# Tuning a minibinder against a clam hemoglobin

The surface this binder covers on Hemoglobin-1 from Phacoides pectinatus is built from helices, with small alanine, glycine and serine residues set among leucines, glutamines and charged side chains. The binder is a helical protein of 64 residues. All structures and changes in binding described here are computed predictions, not measurements.

Target sequence: MSLSAAQKDNVKSSWAKASAAWGTAGPEFFMALFDAHDDVFAKFSGLFKGAAKGTVKNTPEMAAQAQSFKGLVSNWVDNLDNAGALEGQCKTFAANHKARGISAGQLEAAFKVLAGFMKSYGGDEGAWTAVAGALMGMIRPNM

Starting binder: METPREELRNLLALLRYGLRDIERAARRGDRERARSAADYYFNSPAQLRKVIRRVRELIAEVAA

Here is the predicted structure of the unmutated complex.
């Protein structure tokens, strides 16, 4: 992990703010992702039972997906100082998304949207981009 | 900020949809997909335990 201490601190503090509001922030993040990347939204057609993008934000299906993502990101943020734990988590993450037909490029697109999204919670886009790069370095070999 | 009732509702949705995906895969006899569904929604056994613990805390909080 090549992140600076300042970058790690920013990611931890901004995530604490976003996660405290994740009931609202989570669906907003996924809508931003879906609006930016139609191909990513298409991978959720099964979850949303073919519903149109404009109808999915306030659904229990969205709540489930958003809450799952919160747990995932929280685990990564909690382990920024533990490269071995991050690598294990990323290996499982890669396998799970590969099994669902989600590409490394789609995962990278999601991380880019997240880095921009976290600015509303005091996140430094450079810091979140650096975290995403480190995570993708561990994810790509397992896709 | 997310209220305890909102958080509980969202965690229950996670449990409902994660378990549904596992059940559907099991009905098809697809053990690999069922394991993948559990890992996808719940991330790990440790994370699932955290979800269950948090649900119990929230139930106590909203019942008070």
């Amino acid at each position: 992990m090549s992140l600076s201490a300042a970058q790690k601190d920013n990611v931890k503090s901004s995530w604490a703010k976003a996660s405290a509001a994740w009931g609202t922030a989570g669906p907003e993040f996924f809508m931003a992702l879906f609006d930016a990347h139609d191909d990513v939204f298409a991978k959720f057609s099964g979850l949303f039972k073919g519903a149109a993008k404009g109808t999915v934000k306030n659904t229990p299906e969205m709540a489930a997906q958003a809450q799952s993502f919160k747990g995932l990101v929280s685990n990564w943020v909690d382990n920024l100082d533990n490269a071995g734990a991050l690598e294990g988590q990323c290996k499982t993450f890669a396998a799970n998304h590969k099994a669902r037909g989600i590409s490394a490029g789609q995962l990278e697109a999601a991380f880019k949207v997240l880095a921009g999204f976290m600015k509303s919670y005091g996140g430094d886009e450079g810091a979140w981009t650096a975290v995403a790069g480190a995570l993708m370095g561990m994810i790509r070999p397992n896709m | 900020m997310e209220t305890p009732r909102e958080e509980l509702r969202n965690l229950l949705a996670l449990l409902r949809y994660g378990l549904r995906d596992i059940e559907r895969a099991a009905r098809r006899g697809d053990r690999e997909r069922a394991r993948s569904a559990a890992d996808y929604y719940f991330n790990s056994p440790a994370q699932l335990r955290k979800v269950i613990r948090r649900v119990r805390e929230l139930i106590a909080e909203v019942a008070a």

At the start, the binder's first helix lies along the target from Pro60 to Ser68, while its second helix places Tyr40 against target Asn96, His97 and Arg100. Mutations are always in the binder. Each variant is built from, and compared with, the parent sequence, meaning the best design so far.

## 1. Ser36Asp and Tyr41Trp

Q: What do Ser36Asp and Tyr41Trp do together in the second helix?

A: They are predicted to improve binding greatly, and both enter the parent sequence. Trp41 keeps the tyrosine's backbone hydrogen bond to target Ser68 and adds packing against target Leu47, Ala64, Gln65 and Ser68. Residue 36 only grazes target Asn96 and Ala99, before and after. The broader indole ring plausibly fills space that tyrosine leaves open, although this variant cannot separate the two mutations.

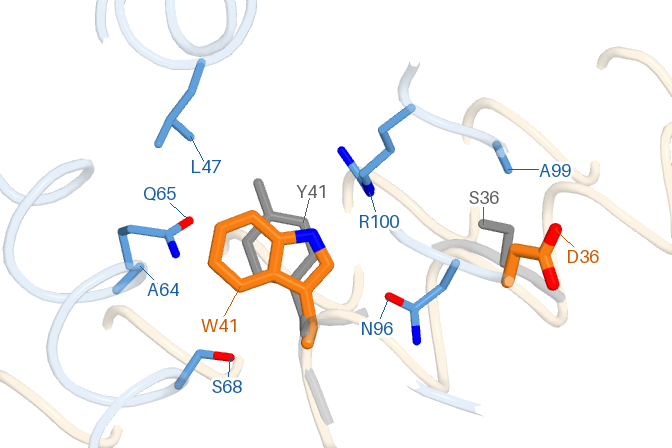
Tyr41Trp and Ser36Asp, with old side chains in gray, new ones in orange and target residues, including Leu47, Ser68 and Asn96, in blue. The close-ups each come from a single predicted structure, whose polar contacts are dashed; a bond that most other predictions lack is treated as absent in the text.

## 2. Glu2Ala and Asn43Tyr

Q: How do two loop mutations, Glu2Ala and Asn43Tyr, fare?

A: The pair is predicted to impair binding severely and is not kept. Ala2 preserves a backbone-to-backbone hydrogen bond with target Ala20 but loses the glutamate's contact with target Gly23. Tyr43 rests on target Leu72, as asparagine does, while binder Tyr40 loses its backbone hydrogen bond to target Ser68. Either mutation could be responsible.

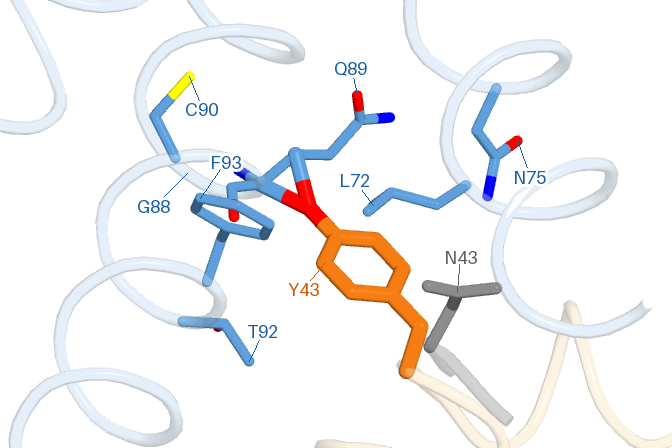
Asn43Tyr, with target Leu72, Asn75 and Thr92.

## 3. Phe42Gln

Q: What follows from Phe42Gln in the second helix?

A: A large impairment of binding is predicted, so Phe42 stays. The phenylalanine has no lasting contact with the target, yet the variant cannot be placed on the target reliably. The ring may support the binder's own fold in a way that polar glutamine cannot.

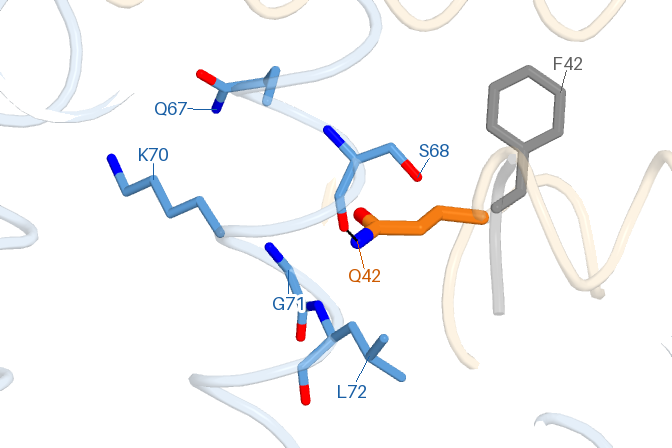
Phe42Gln, with target Ser68, Gly71 and Leu72.

## 4. Tyr17His

Q: Does Tyr17His, in the first helix, make a difference?

A: Predicted binding is essentially unchanged, and the parent sequence stands. Histidine covers target Pro60, Glu61 and Ala64 just as tyrosine does, and binder Gln47 gains a hydrogen bond to target Asn75. This patch apparently has no particular need for tyrosine's phenol ring.

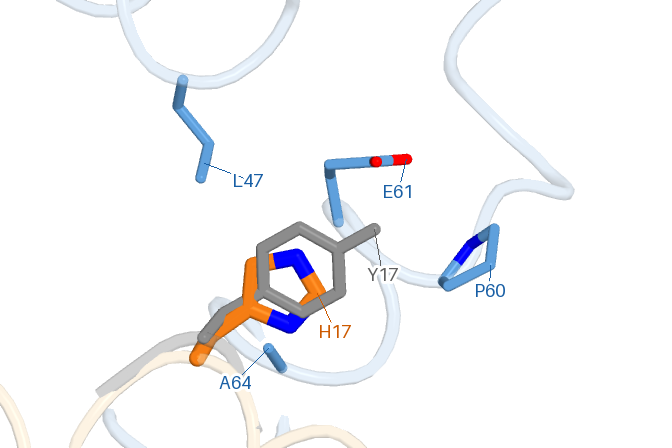
Tyr17His, with target Pro60, Glu61 and Ala64.

## 5. Glu2Leu

Q: What happens with Glu2Leu in the N-terminal loop?

A: It is predicted to impair binding sharply and is dropped. Leucine still touches target Gly23, but the backbone hydrogen bond with target Ala20 disappears. The binder shifts, parting its Ala13 from target Ala64 and its Trp41 from target Gln65. A hydrophobic contact here seems to be no substitute for glutamate.

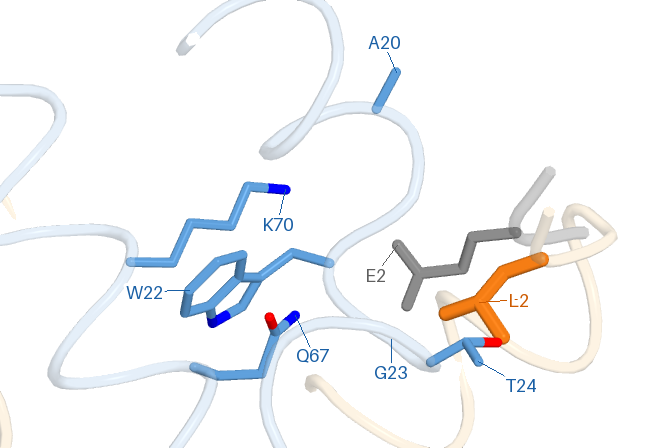
Glu2Leu, with target Ala20, Gly23 and Lys70.

## 6. Tyr17Ile

Q: How does Tyr17Ile, trading a ring for a branched chain, compare?

A: This mutation is predicted to improve binding and joins Asp36 and Trp41 in the parent sequence. Ile17 meets the same target residues, Pro60, Glu61 and Ala64. Binder Leu14 takes over from Ala13 against target Ala64, binder Asn10 reaches target Ala63, and binder Gln47 hydrogen-bonds to target Asn75.

That bond also appears with histidine, without benefit. A likelier explanation is that a compact aliphatic side chain fits the proline and alanine surface better than either ring.

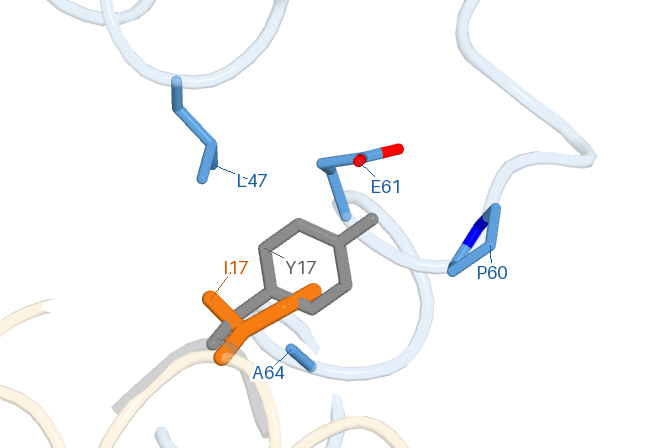
Tyr17Ile, with target Pro60, Glu61 and Ala64.

## 7. Phe42Gln

Q: With Ile17 in place, what does Phe42Gln do?

A: It is predicted to impair binding heavily and is not kept. Unlike phenylalanine, Gln42 touches target Ser68 and hydrogen-bonds to its backbone. However, binder Trp41 loses its own bond to that serine, and contacts with target Pro60 and Leu72 lapse. A new hydrogen bond can evidently come at its neighbors' expense.

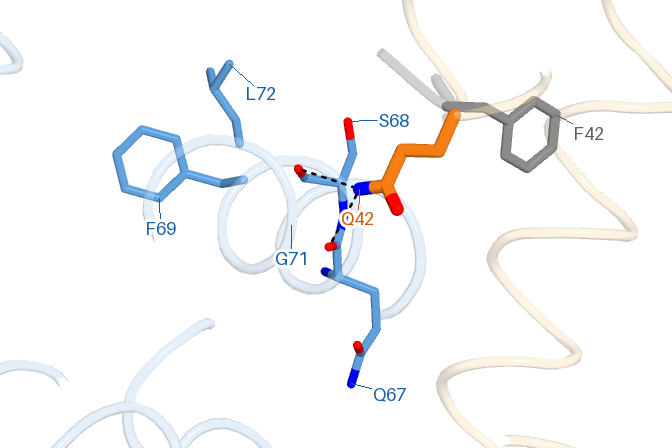
Phe42Gln, with target Gln67, Ser68 and Leu72.

## 8. Asn10Gly and Phe42Gln

Q: What if Asn10Gly, in the first helix, accompanies Phe42Gln?

A: Predicted binding is greatly impaired, and neither is retained. Where asparagine sits against target Ala63 and Gln67, Gly10 merely brushes them, and Gln42 makes no stable target contact. Binder Leu14 and Ile17 also lose packing. Since Phe42Gln is damaging alone, the glycine need not be the cause.

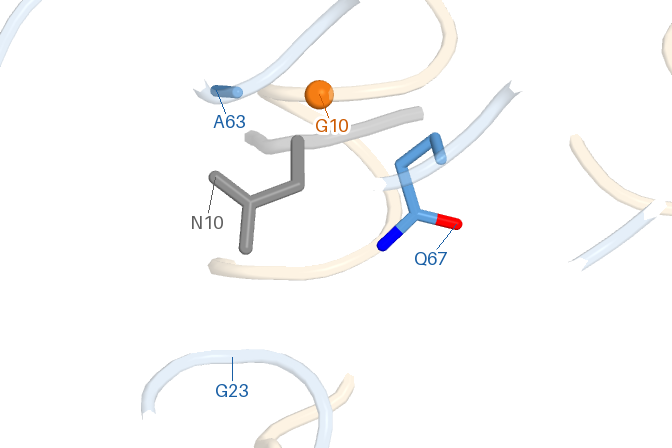
Asn10Gly, with target Gly23, Ala63 and Gln67.

## 9. Glu6Ile and Asn10Gly

Q: How do Glu6Ile and Asn10Gly combine in the first helix?

A: Binding is predicted to stay about level, so the parent sequence remains. Ile6 gains a contact with target Gly23, and salt bridges link binder Glu7 to target Lys70 and binder Asp36 to target Arg100. Meanwhile, Gly10 gives up most of the asparagine's packing, and the N-terminal loop releases target Ala20. Gains and losses may cancel.

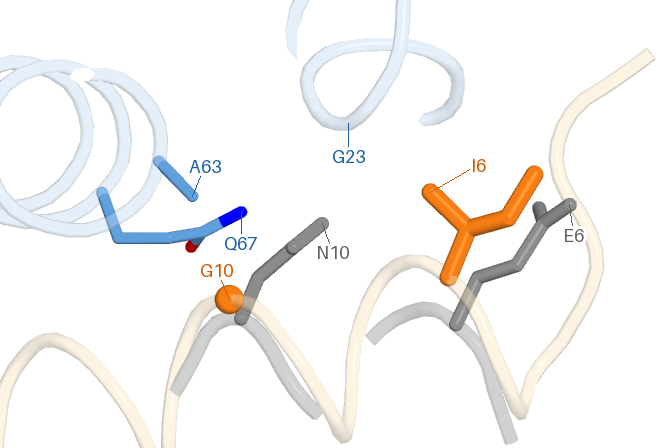
Asn10Gly and Glu6Ile, with target Gly23, Ala63 and Gln67.

## 10. Met1Ile and Ala13Gly

Q: What comes of Met1Ile at the N-terminus plus Ala13Gly in the first helix?

A: Together they are predicted to impair binding severely and are discarded. Residue 1 leaves target Ala20, residue 13 leaves target Pro60, and the binder moves, losing the backbone bond from its Tyr40 to target Ser68. Glycine may loosen the helix, but neither mutation is tested alone.

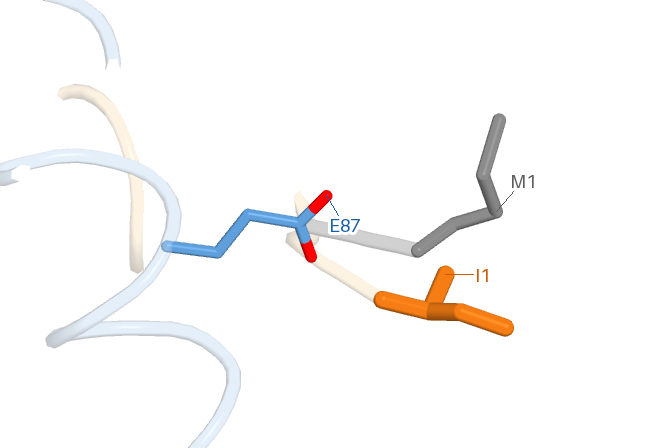
Met1Ile, with target Glu87 and the old binder laid onto the new pose.

## 11. Glu6Ile and Phe42Gln

Q: Where does pairing Glu6Ile with Phe42Gln lead?

A: The prediction is much weaker binding, so neither is kept. Here Ile6, like glutamate, finds no regular partner on the target. Gln42 bonds to the backbone of target Ser68, while binder Ile17 loses target Pro60 and binder Gln47 loses target Asn75. The result resembles Phe42Gln alone.

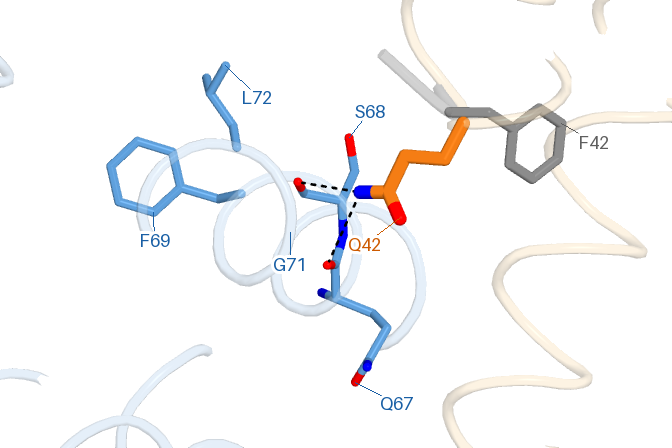
Phe42Gln, with target Ser68, Phe69 and Leu72.

## 12. Ala46Pro

Q: What is the effect of Ala46Pro in the third helix?

A: Proline is predicted to impair binding greatly, and alanine stays. Ala46 makes no persistent target contact, but the variant has no dependable bound arrangement. Proline lacks the backbone amide hydrogen and restricts the chain's angles, so it may distort this part of the binder.

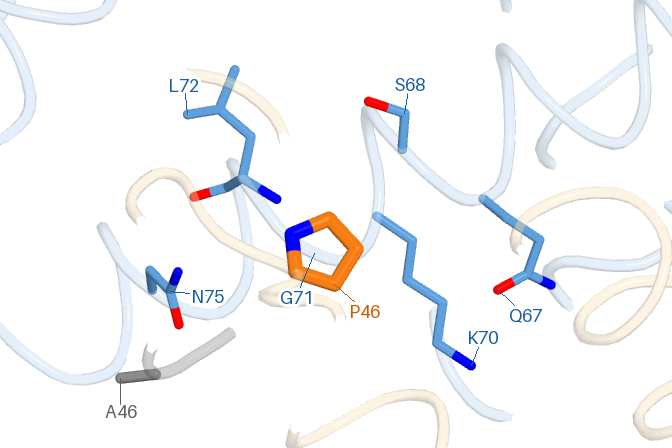
Ala46Pro laid onto the earlier design's pose, with target Gly71, Leu72 and Asn75.

## 13. Glu2Lys

Q: What does the charge reversal Glu2Lys do?

A: It is predicted to impair binding strongly and is rejected. Glu2 contacts target Ala20 and Gly23, whereas the lysine variant yields no trustworthy complex to inspect. A preference for negative charge here is plausible, though unproven.

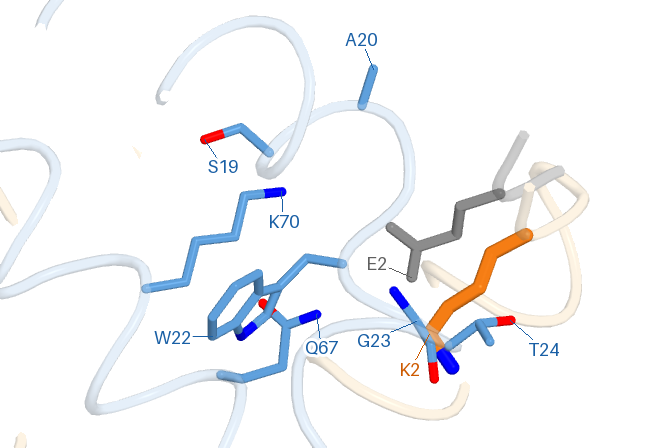
Glu2Lys laid onto the earlier design's pose, with target Ala20, Gly23 and Lys70.

## 14. Met1Val

Q: How does the N-terminus respond to Met1Val?

A: Little change in binding is predicted, and Met1 remains. The shorter valine only skims target Ala20, against which methionine packs. That side-chain contact therefore seems to contribute little.

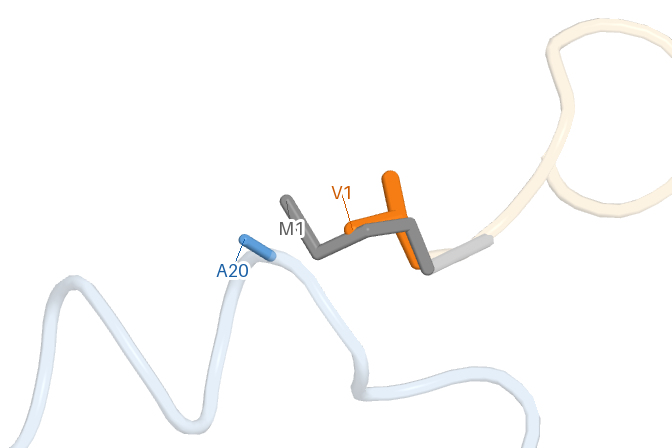
Met1Val, with target Ala20.

## 15. Glu2Met and Asp21Val

Q: What if Glu2Met and Asp21Val replace two acids with hydrophobic residues?

A: A severe impairment of binding is predicted, so both acids stay. In the parent sequence, Glu2 meets target Ala20 and Gly23, while Asp21 in the first helix just reaches target Arg100. The variant's placement is too uncertain to assign contacts. The outcome agrees with other Glu2 replacements, but Asp21Val may contribute.

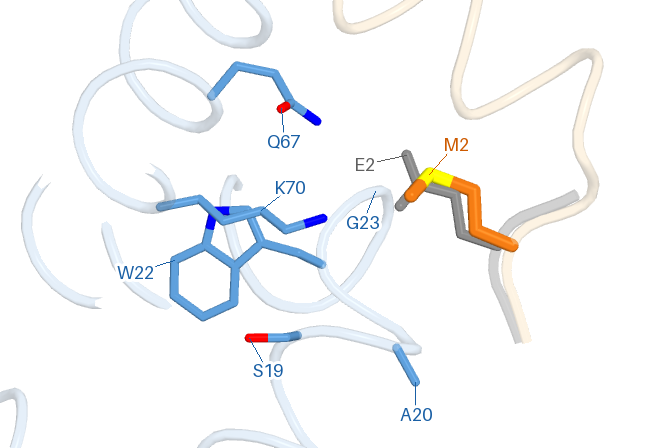
Glu2Met laid onto the earlier design's pose, with target Ala20, Gly23 and Lys70.

## 16. Asp39Glu

Q: Does Asp39Glu, lengthening an acid in the second helix, matter?

A: Predicted binding holds steady, and the parent sequence is unchanged. Both side chains lean on target Thr92 and carry the same charge, suggesting that this spot accepts either length.

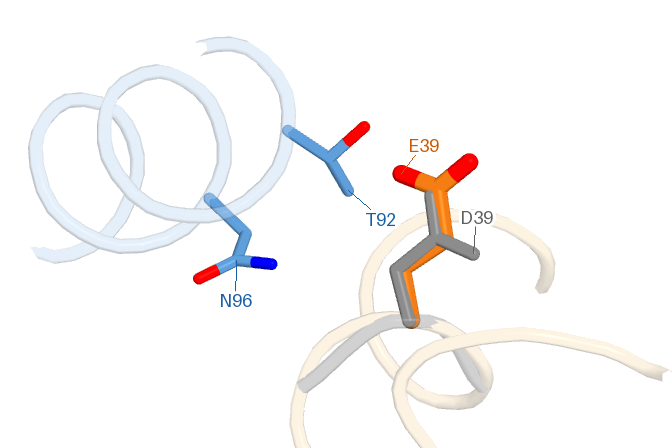
Asp39Glu, with target Thr92 and Asn96.

## 17. Trp41Phe

Q: How does Trp41Phe, exchanging one aromatic residue for another, fare?

A: It is predicted to impair binding, so Trp41 stays. Phenylalanine keeps the contact with target Ala64 and the backbone bond to target Ser68, but stops packing against target Leu47, Gln65 and Ser68. New salt bridges, from binder Arg20 to target Glu61 and binder Asp21 to target Arg100, do not compensate. This single mutation supports the idea that the indole's breadth matters.

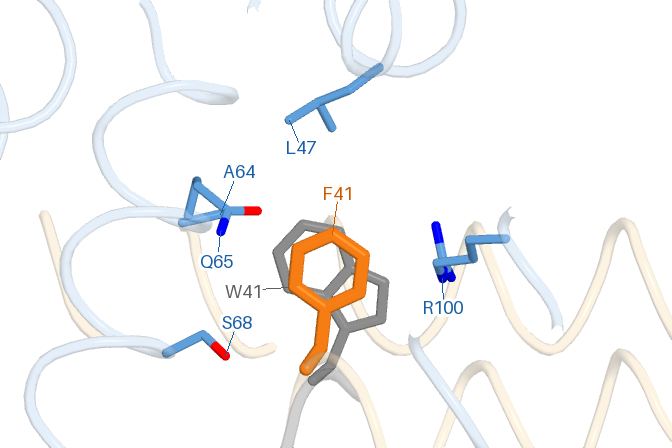
Trp41Phe, with target Leu47, Ala64, Gln65 and Ser68.

## 18. Phe42Gln and Ala46Pro

Q: What results when Phe42Gln and Ala46Pro come together?

A: The combination is predicted to impair binding greatly and is set aside. Neither original residue consistently touches the target, yet no reliable complex emerges without them. Disturbance where the binder's second helix leads into its third is a possible reason.

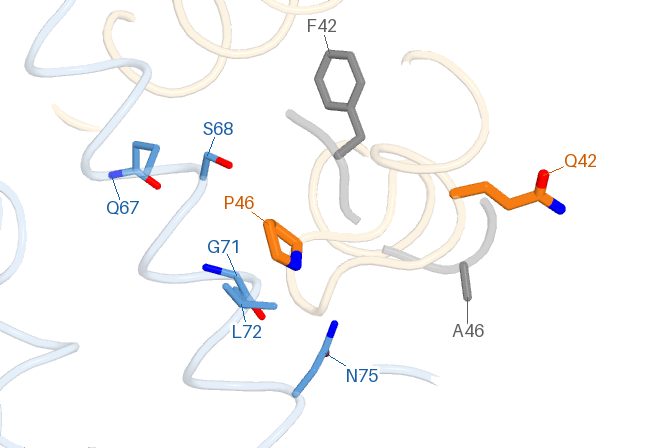
Ala46Pro and Phe42Gln laid onto the earlier design's pose, with target Ser68, Leu72 and Asn75.

## 19. Arg33Gly and Phe42Gln

Q: What do Arg33Gly and Phe42Gln do to the second helix?

A: They are predicted to impair binding severely, and neither is adopted. Residue 33 has no firm target contact either way, and Gln42 only grazes target Gln67, Ser68 and Gly71. Binder Asp36 gains polar links to target Asn96 and Arg100, but binder Trp41 and Gln47 lose their hydrogen bonds to the target. Phe42Gln could account for the result, leaving the glycine's effect unknown.

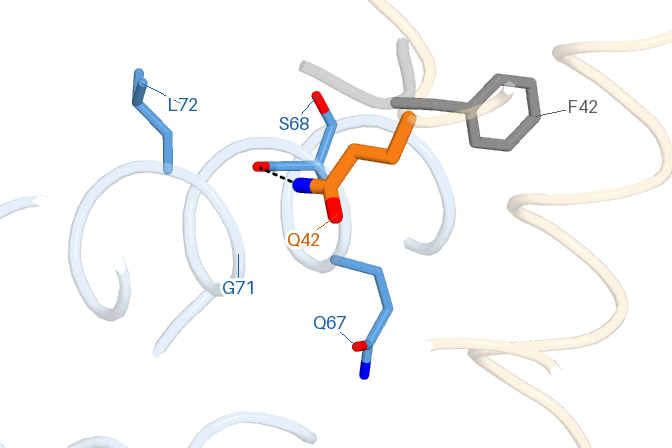
Phe42Gln, with target Gln67, Ser68 and Gly71.

## What this target wants from a binder

The best design is variant 6, which carries Tyr17Ile, Ser36Asp and Tyr41Trp. Its interface is confidently modelled, and its predicted binding is greatly improved over the start.

Final binder: METPREELRNLLALLRIGLRDIERAARRGDRERARDAADYWFNSPAQLRKVIRRVRELIAEVAA

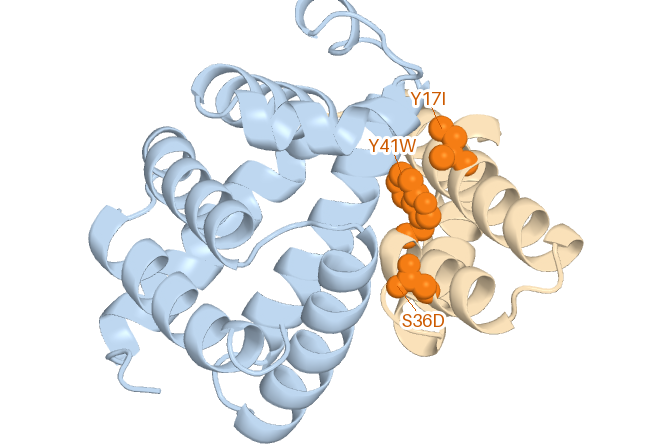
The final complex, with the target pale blue, the binder pale orange and side chains that differ from the start as orange spheres.

The predictions favor a broad aromatic residue at binder position 41, where tryptophan spans target Leu47, Ala64, Gln65 and Ser68. At position 17 they favor a branched aliphatic residue, isoleucine, over target Pro60, Glu61 and Ala64. Glutamate is preferred at position 2, perhaps because it helps seat the loop beside target Ala20 and Gly23. Binder Leu14 and Tyr40 also make extensive contacts, though neither is varied, and the separate value of Asp36 is unknown. Valine at position 1 and glutamate at 39 are tolerated.

The predictions disfavor a smaller ring such as phenylalanine at 41, a hydrophobic or positive residue at 2, glutamine at 42 and proline at 46. They favor keeping Phe42 and Ala46 even though neither steadily touches the target, probably because these residues maintain the shape that presents the interface.